User: The target is an acyl-CoA transferase from Sphingomonadaceae, possibly a single domain of it: MSKRHDVIAALRALAAIALPNADVMVLDDEDPAPTRLAPGGRVVIRSGDPGDPEVTLGLLTYHYSHRIPIELTAYPTSADSRGKVLDEMAAAIGDAIEADRTLGGLAEWIEPEPLITDDIFITAAQAAGKGETAVIADYSTSNPLN

The starting antibody Fv is: VH: QVQLVQSGAEVKKPGSSVKVSCKASGGTKSLFMRSWVRQAPGQGLEWMGWIVPAYKTTNYAQKFQGRVIITADESSNTAYMELNSLKSEDTAVYYCAKYVLPLPALIPPLDDDDFDIWGQGTMVTVSS VL: DIVLTQTPLSLPVSLGDQASISCRSSQSVDDYDGLSVFHWYLQKPGQSPKLLIYKVSDRASGVPDRFSGSGSGTDFTLKISRVEAEDLGVYFCSQGILVRSETFGAGTKLELK

Structure prediction before any mutation:
Amino acid sequence: MSKRHDVIAALRALAAIALPNADVMVLDDEDPAPTRLAPGGRVVIRSGDPGDPEVTLGLLTYHYSHRIPIELTAYPTSADSRGKVLDEMAAAIGDAIEADRTLGGLAEWIEPEPLITDDIFITAAQAAGKGETAVIADYSTSNPLN
Amino acid sequence: QVQLVQSGAEVKKPGSSVKVSCKASGGTKSLFMRSWVRQAPGQGLEWMGWIVPAYKTTNYAQKFQGRVIITADESSNTAYMELNSLKSEDTAVYYCAKYVLPLPALIPPLDDDDFDIWGQGTMVTVSS
Amino acid sequence: DIVLTQTPLSLPVSLGDQASISCRSSQSVDDYDGLSVFHWYLQKPGQSPKLLIYKVSDRASGVPDRFSGSGSGTDFTLKISRVEAEDLGVYFCSQGILVRSETFGAGTKLELK
């Protein structure tokens, strides 16, 4: 499988370990998220676009700086507002990234972006908040299709 | 070769607590995960929970939620399992283990010896 | 919750026999999109469990090739092509969801007739 695929799958695993009560999934950029939300929330990892590589002469290595979007969804708890739950989810992912900046050696470096939260208006039956972040993954391949 | 060495057998009264230690030694790095599994006499295996110290994350089996506390001391590479409000049904051998951690199917495991390491077990007897 | 059903619970054999142990899961390993894995363990008398087979069919280090695992979805099988004395003990199947739960079967005791 391609390096791109492996990096995204590794990021999914990192998030799943950081948030064991959340549903963590990879979806194509256009796919809708499921309507059902686990008590621990949801993390959607989007494929993003690797972009144009930078080529290193000598070894002919293709370097990518791939922005991988991440969407968080959460209900408030009895103790915590939606915004606080989203902030705690993002912090857990951030702590895991600090502990694993290379995704077990698959990437040269991963760097998260700040969390951006939106207000969400929902019927009295549900009140879920949404947040958006991303991870910039720097990785190299021997050719663009690998 | 990493080894997991657990604390010794304990005899406890109902209503008390037990804290079992599990020290990893012989490896070049801290273990990523430490799991706890128990086995009542003559019975099968029952998963209790795990800790991933690097991610500051714990997870407990629903049966033990509220009674079990799993912690780790990264400086000593030691994990602890504390079980509160003991009952006679908690009489068991308590194992710590490094499970095969299936990072997604796309990240191959390092070495089989690095994935599946079990401690020797700690007998905890709960009786009046 | 995942339930693993092992059959048989006791398997008496003679040395040199072929042995086959089945494990059925209440939930497919495919339901978790790569976060669920299926393993086999052996616990010899007086010892801790040891991993035999991981990811359905991959032998752990030092496990002889007379052990083979197979299956998909909900149905899994461990085979021993020629039982040796060192193979006696209790075999457990296990299905883990990386971050949510681990479940063990009740065990199959492989013992001499």

How does it sit?

Reply: All structures and binding changes here are computed, not measured, and numbering runs sequentially along each chain. The heavy chain covers a largely hydrophobic helix face, from target Ala9 to Ile17, and the loop residue Pro20. Heavy Tyr55 lies against target Leu14, Ile17, Ala96 and Ala99 and hydrogen-bonds to Asp100. Light Asp33 forms a salt bridge with target Arg12, as does light Arg100 with target Asp23.

User: How would you categorise a mutant with heavy W50M and Y55T plus light D33E and L98W?

Reply: As strongly affinity-reducing in the prediction. No reliable pose emerges, so only the old contacts can guide us. Heavy Trp50 rests on target Pro20, light Asp33 holds Arg12, and light Leu98 has no stable contact. Threonine probably cannot fill the space of heavy Tyr55, though any of the replacements could contribute.

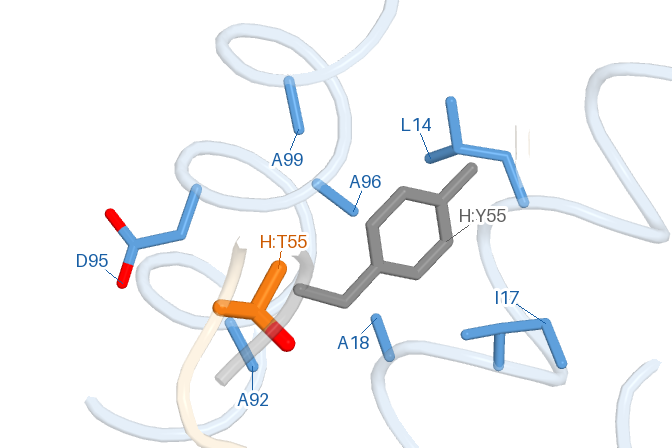
Heavy Y55T near target Leu14, Ile17 and Ala96, with the old side chain gray, the new one orange and the target blue. Dashes in these pictures mark polar contacts in a single prediction; the text counts only contacts that most of the models share.

User: Are heavy Y55F, T57Y and P104M with light L35Y an upgrade on the current lead?

Reply: No, a large predicted downgrade, with no dependable pose. Phenylalanine keeps the ring of heavy Tyr55 but lacks the hydroxyl for bonding to target Asp100. The other replacements add bulk where heavy Thr57 meets target Pro20, heavy Pro104 meets Ala10 and light Leu35 meets Arg12, so crowding is also plausible.

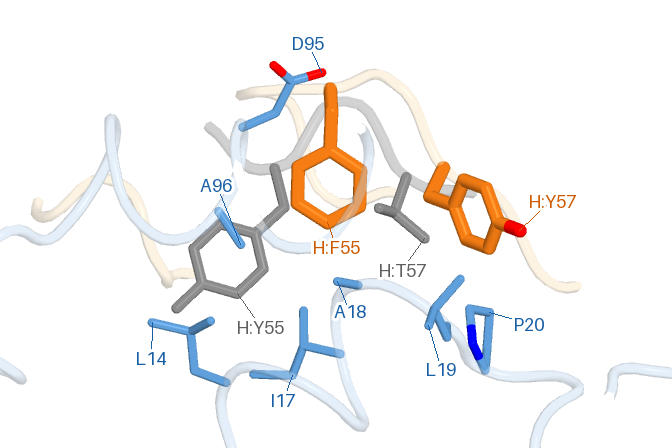
Heavy Y55F and T57Y beside target Leu14, Ile17 and Pro20.

User: Does heavy Y55R with light Y32R make the antibody stick better?

Reply: No, predicted binding is much worse, and the complex is uncertain. Heavy Arg55 would bring charge into a mostly nonpolar patch, while light position 32, which only grazes target Arg12, would put like charges together. Either could be responsible.

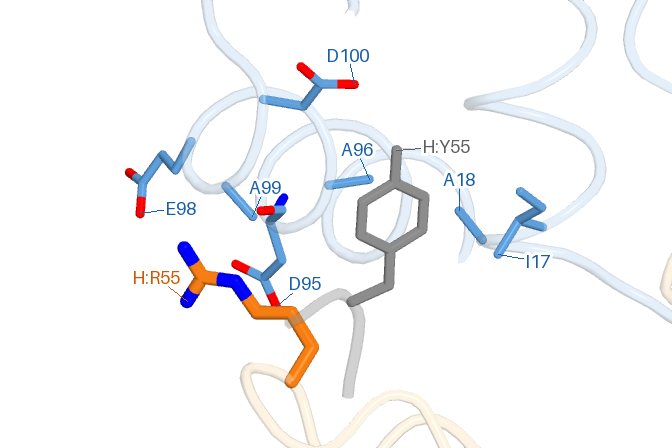
Heavy Y55R, overlaid on the earlier pose, near target Ile17, Ala96 and Asp100.

User: Would ordering heavy V52A with light L35P give me a better binder?

Reply: No, a predicted equivalent, so the current lead stays. Heavy Ala52 only brushes target Ile17, which the valine packs against, and light Pro35 loses the leucine's contact with Arg12. The pose moves, costing light Asp33 its backbone hydrogen bond to Arg12 and light Val99 its contact with Pro20. New contacts may compensate: light Asp31 pairs with target Arg12, light Tyr32 bonds to His5, and heavy Ala105 meets Ala10.

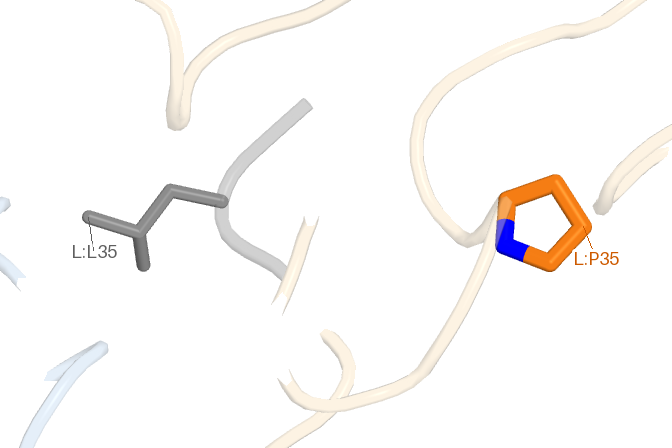
Light L35P, with the old binder overlaid on the new pose and no target residue close enough to draw.

User: Categorise heavy V52R, L103Y and L106Y together with light Y32P.

Reply: Sharply affinity-reducing, by prediction, with no trustworthy pose. Heavy Val52, Leu103 and Leu106 sit against target Ile17, Ala13 and Ala9, respectively. A charged arginine and bulky tyrosines may fit this nonpolar face poorly, and proline could distort the light-chain loop near target Arg12.

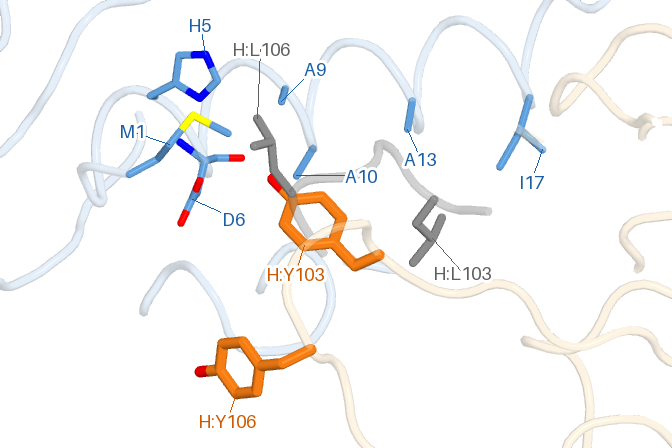
Heavy L103Y and L106Y, overlaid on the earlier pose, near target Ala9 and Ala13.

User: Is heavy A54M with light R100W an upgrade?

Reply: No, it is modelled as a steep downgrade, without a settled pose. Tryptophan cannot reproduce light Arg100's salt bridge to target Asp23 and may lose its hydrogen bond to the Ala22 backbone. Heavy Ala54 just skims target Ala99, where methionine might not fit.

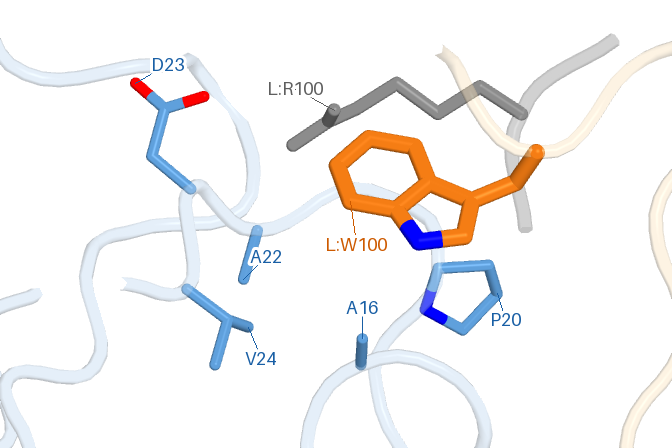
Light R100W near target Pro20, Ala22 and Asp23.

User: Do heavy Y55A and N59I improve binding?

Reply: No, expected binding falls a long way, and no convincing pose appears. Alanine removes both the ring that covers target Leu14 and Ile17 and the hydroxyl that reaches Asp100. That seems the likelier cause, but the change at heavy Asn59, against target Pro20, cannot be separated from it.

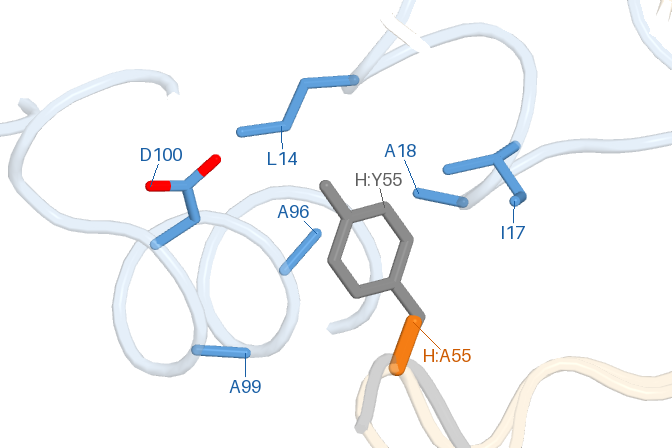
Heavy Y55A near target Leu14, Ile17 and Asp100.

User: Would I get a better binder from heavy A54T and L106N with light L35F and R100S?

Reply: No, a far worse one is predicted, with its placement unresolved. Serine drops light Arg100's charge pairing with target Asp23, and asparagine makes heavy Leu106's contact with target Ala9 polar. Heavy Ala54 and light Leu35 also grow, near target Ala99 and Arg12, so the blame may be shared.

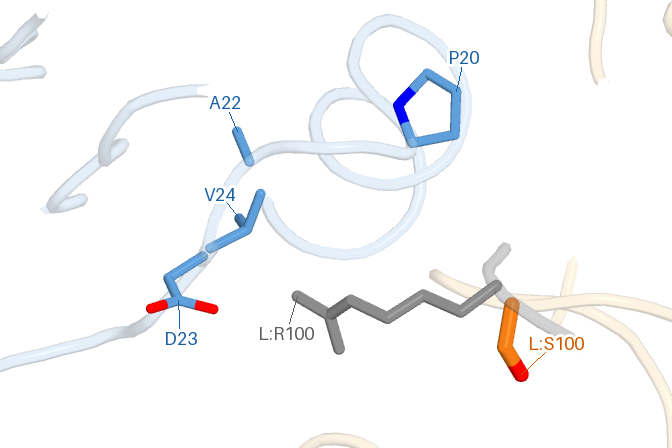
Light R100S near target Ala22 and Asp23.

User: Where do heavy I107F and light D33E fall: enhancing, reducing or neutral?

Reply: Plainly affinity-reducing, as computed. Heavy Ile107 packs against target Ala10 and Leu106, whereas phenylalanine finds no lasting contact. Light Glu33 keeps the backbone hydrogen bond to target Arg12 but loses the packing and salt bridge. This suggests that side-chain length matters even when charge is preserved.

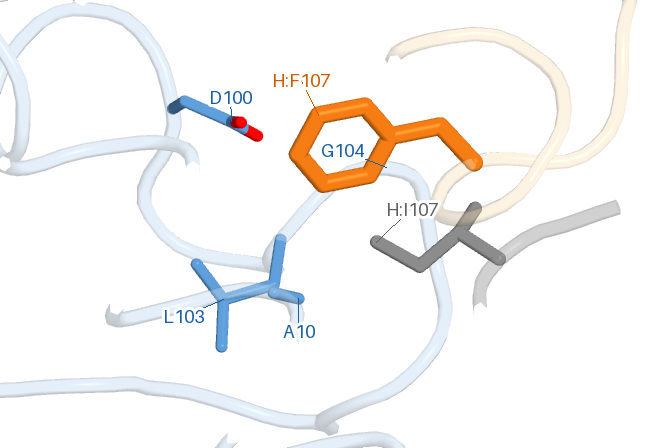
Heavy I107F, with the old binder overlaid on the new pose, near target Ala10, Leu103 and Gly104.

User: Are heavy T57K and P102N an upgrade on the current lead?

Reply: Yes, a clear predicted upgrade, and this mutant becomes the current lead. Heavy Thr57 touches target Pro20, while the longer lysine lies along Ile17 and Ala18 and hydrogen-bonds to the Ala18 backbone. That plausibly helps, although heavy position 102, without steady contact before or after, could act through loop shape. As the pose adjusts, light Tyr32 gains target Val26. Light Leu35 leaves Arg12, light Val99 leaves Pro20, and light Asp33 loses its backbone bond to Arg12.

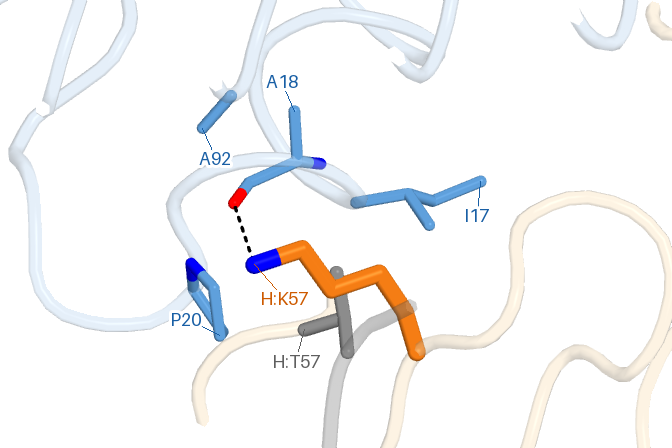
Heavy T57K beside target Ile17, Ala18 and Pro20.

User: Does adding heavy P104G, I107V and P109Q with light V99F make it stick better?

Reply: Yes, predicted binding clearly improves, and all of these carry forward into the current lead. Heavy Gln109 hydrogen-bonds to the target Ala10 backbone and packs against Ala10 and Leu103, where proline has no stable contact. Heavy Val107 keeps the isoleucine's current contact with target Ala13, light Phe99 stays on Ala16 and Ile17, and heavy position 104 is off the target before and after.

The pose shifts again. Heavy Pro108 gains target Ala9, heavy Lys57 gains Pro20, and light Asp33 recovers its backbone bond, while heavy Trp50 loses Ile17 and light Tyr32 loses Val26. Glutamine is an appealing explanation, but removing prolines may also let the loop settle differently.

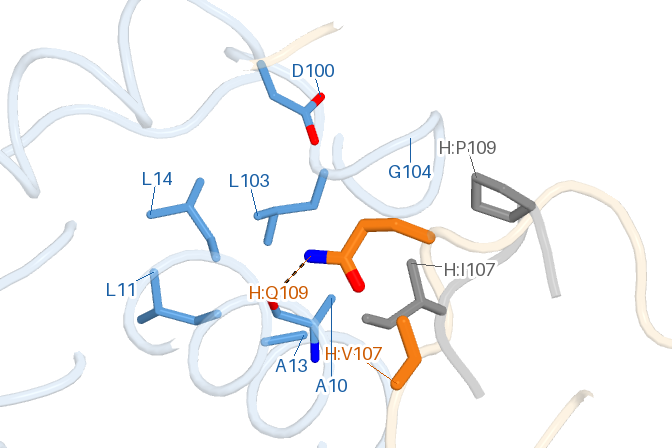
Heavy P109Q and I107V, with the old binder overlaid on the new pose, near target Ala10, Ala13 and Leu103.

User: Would ordering heavy A54K with P108L get me a better binder?

Reply: No, a much worse one in the prediction, lacking a credible pose. Heavy Pro108 nestles against target Ala9, Ala10 and Leu106, and leucine may upset that fit or the loop's shape. Lysine also adds length and charge at heavy position 54, beside target Ala99.

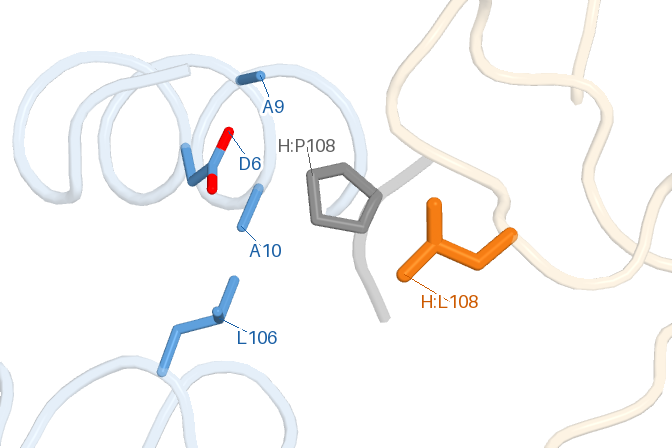
Heavy P108L, overlaid on the earlier pose, near target Ala9, Ala10 and Leu106.

User: Categorise heavy A54W and Q109Y with light D33Q and L35M.

Reply: Heavily affinity-reducing, as modelled, and no pose is reliable. Tyrosine may not reproduce heavy Gln109's bond to target Ala10, and tryptophan may crowd target Ala99. At target Arg12, light Gln33 cannot form a salt bridge, and methionine alters light Leu35's packing.

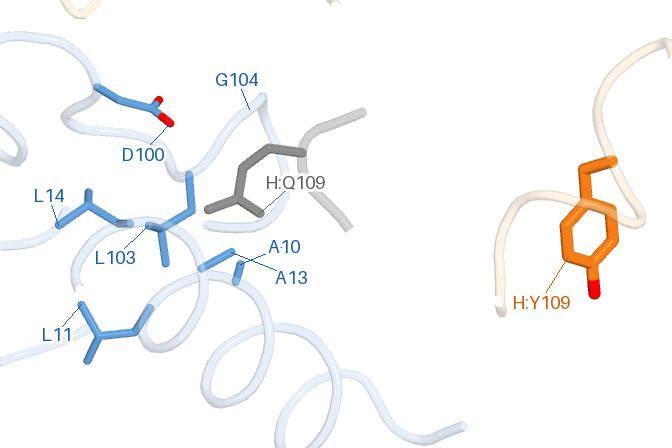
Heavy Q109Y, overlaid on the earlier pose, near target Ala10, Leu14 and Leu103.

User: Are heavy N59D and L106Y with light D33N and L35I an upgrade?

Reply: No, a major predicted downgrade, again with no clear pose. Light Asn33 removes the charge facing target Arg12, and isoleucine reshapes the neighboring contact. Heavy Asp59 puts charge beside target Pro20, while tyrosine enlarges heavy Leu106, which only skirts target Ala9, Arg12 and Ala13. No single cause stands out.

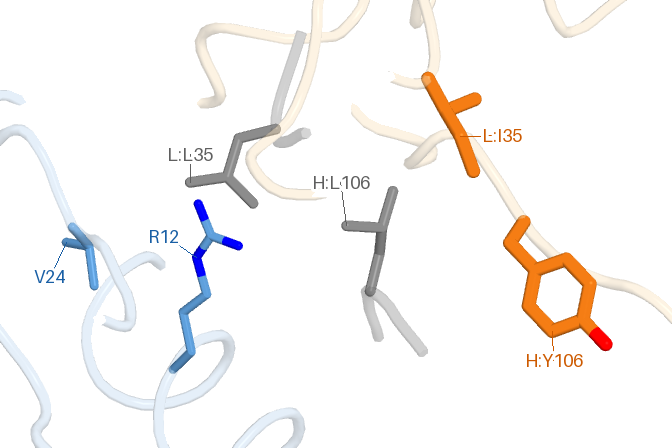
Heavy L106Y and light L35I, overlaid on the earlier pose, with target Arg12 and Val24.

User: Which design is best overall?

Reply: The one carrying heavy T57K, P102N, P104G, I107V and P109Q with light V99F. It is predicted to bind far better than the start, with a confidently modelled interface: VH: QVQLVQSGAEVKKPGSSVKVSCKASGGTKSLFMRSWVRQAPGQGLEWMGWIVPAYKKTNYAQKFQGRVIITADESSNTAYMELNSLKSEDTAVYYCAKYVLNLGALVPQLDDDDFDIWGQGTMVTVSS VL: DIVLTQTPLSLPVSLGDQASISCRSSQSVDDYDGLSVFHWYLQKPGQSPKLLIYKVSDRASGVPDRFSGSGSGTDFTLKISRVEAEDLGVYFCSQGILFRSETFGAGTKLELK

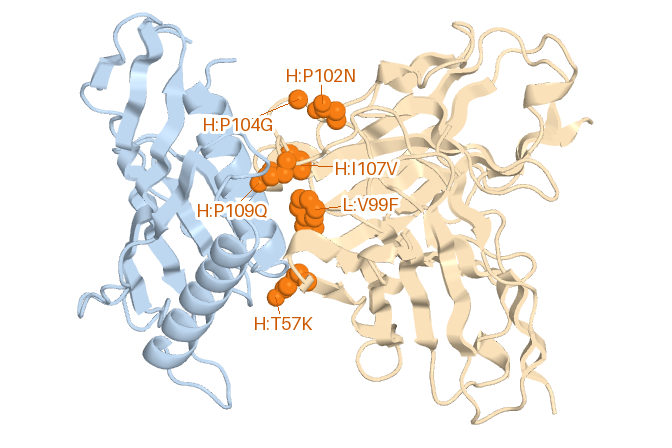
The final complex, with the target pale blue, the binder pale orange and side chains that differ from the start as orange spheres.

User: What does this target want from a binder?

Reply: The predictions favor nonpolar cover for its helix, with polar anchors around it. Heavy Phe32, Val52 and Tyr55 and light Phe99 surround target Ile17, while compact heavy Val107 and Pro108 cover Ala13, Ala9 and Ala10. Heavy Tyr55 supplies both a ring and a hydrogen bond to target Asp100. Long hydrogen-bond donors, heavy Lys57 and Gln109, reach the target backbone at Ala18 and Ala10. Light Asp33 and Arg100 provide the opposite charges for target Arg12 and Asp23.

The predictions argue against replacing heavy Tyr55, light Asp33 or light Arg100, enlarging heavy Ala54, or putting an aromatic ring at heavy 106 or 107. Every mutant combines replacements, so these preferences remain inferences.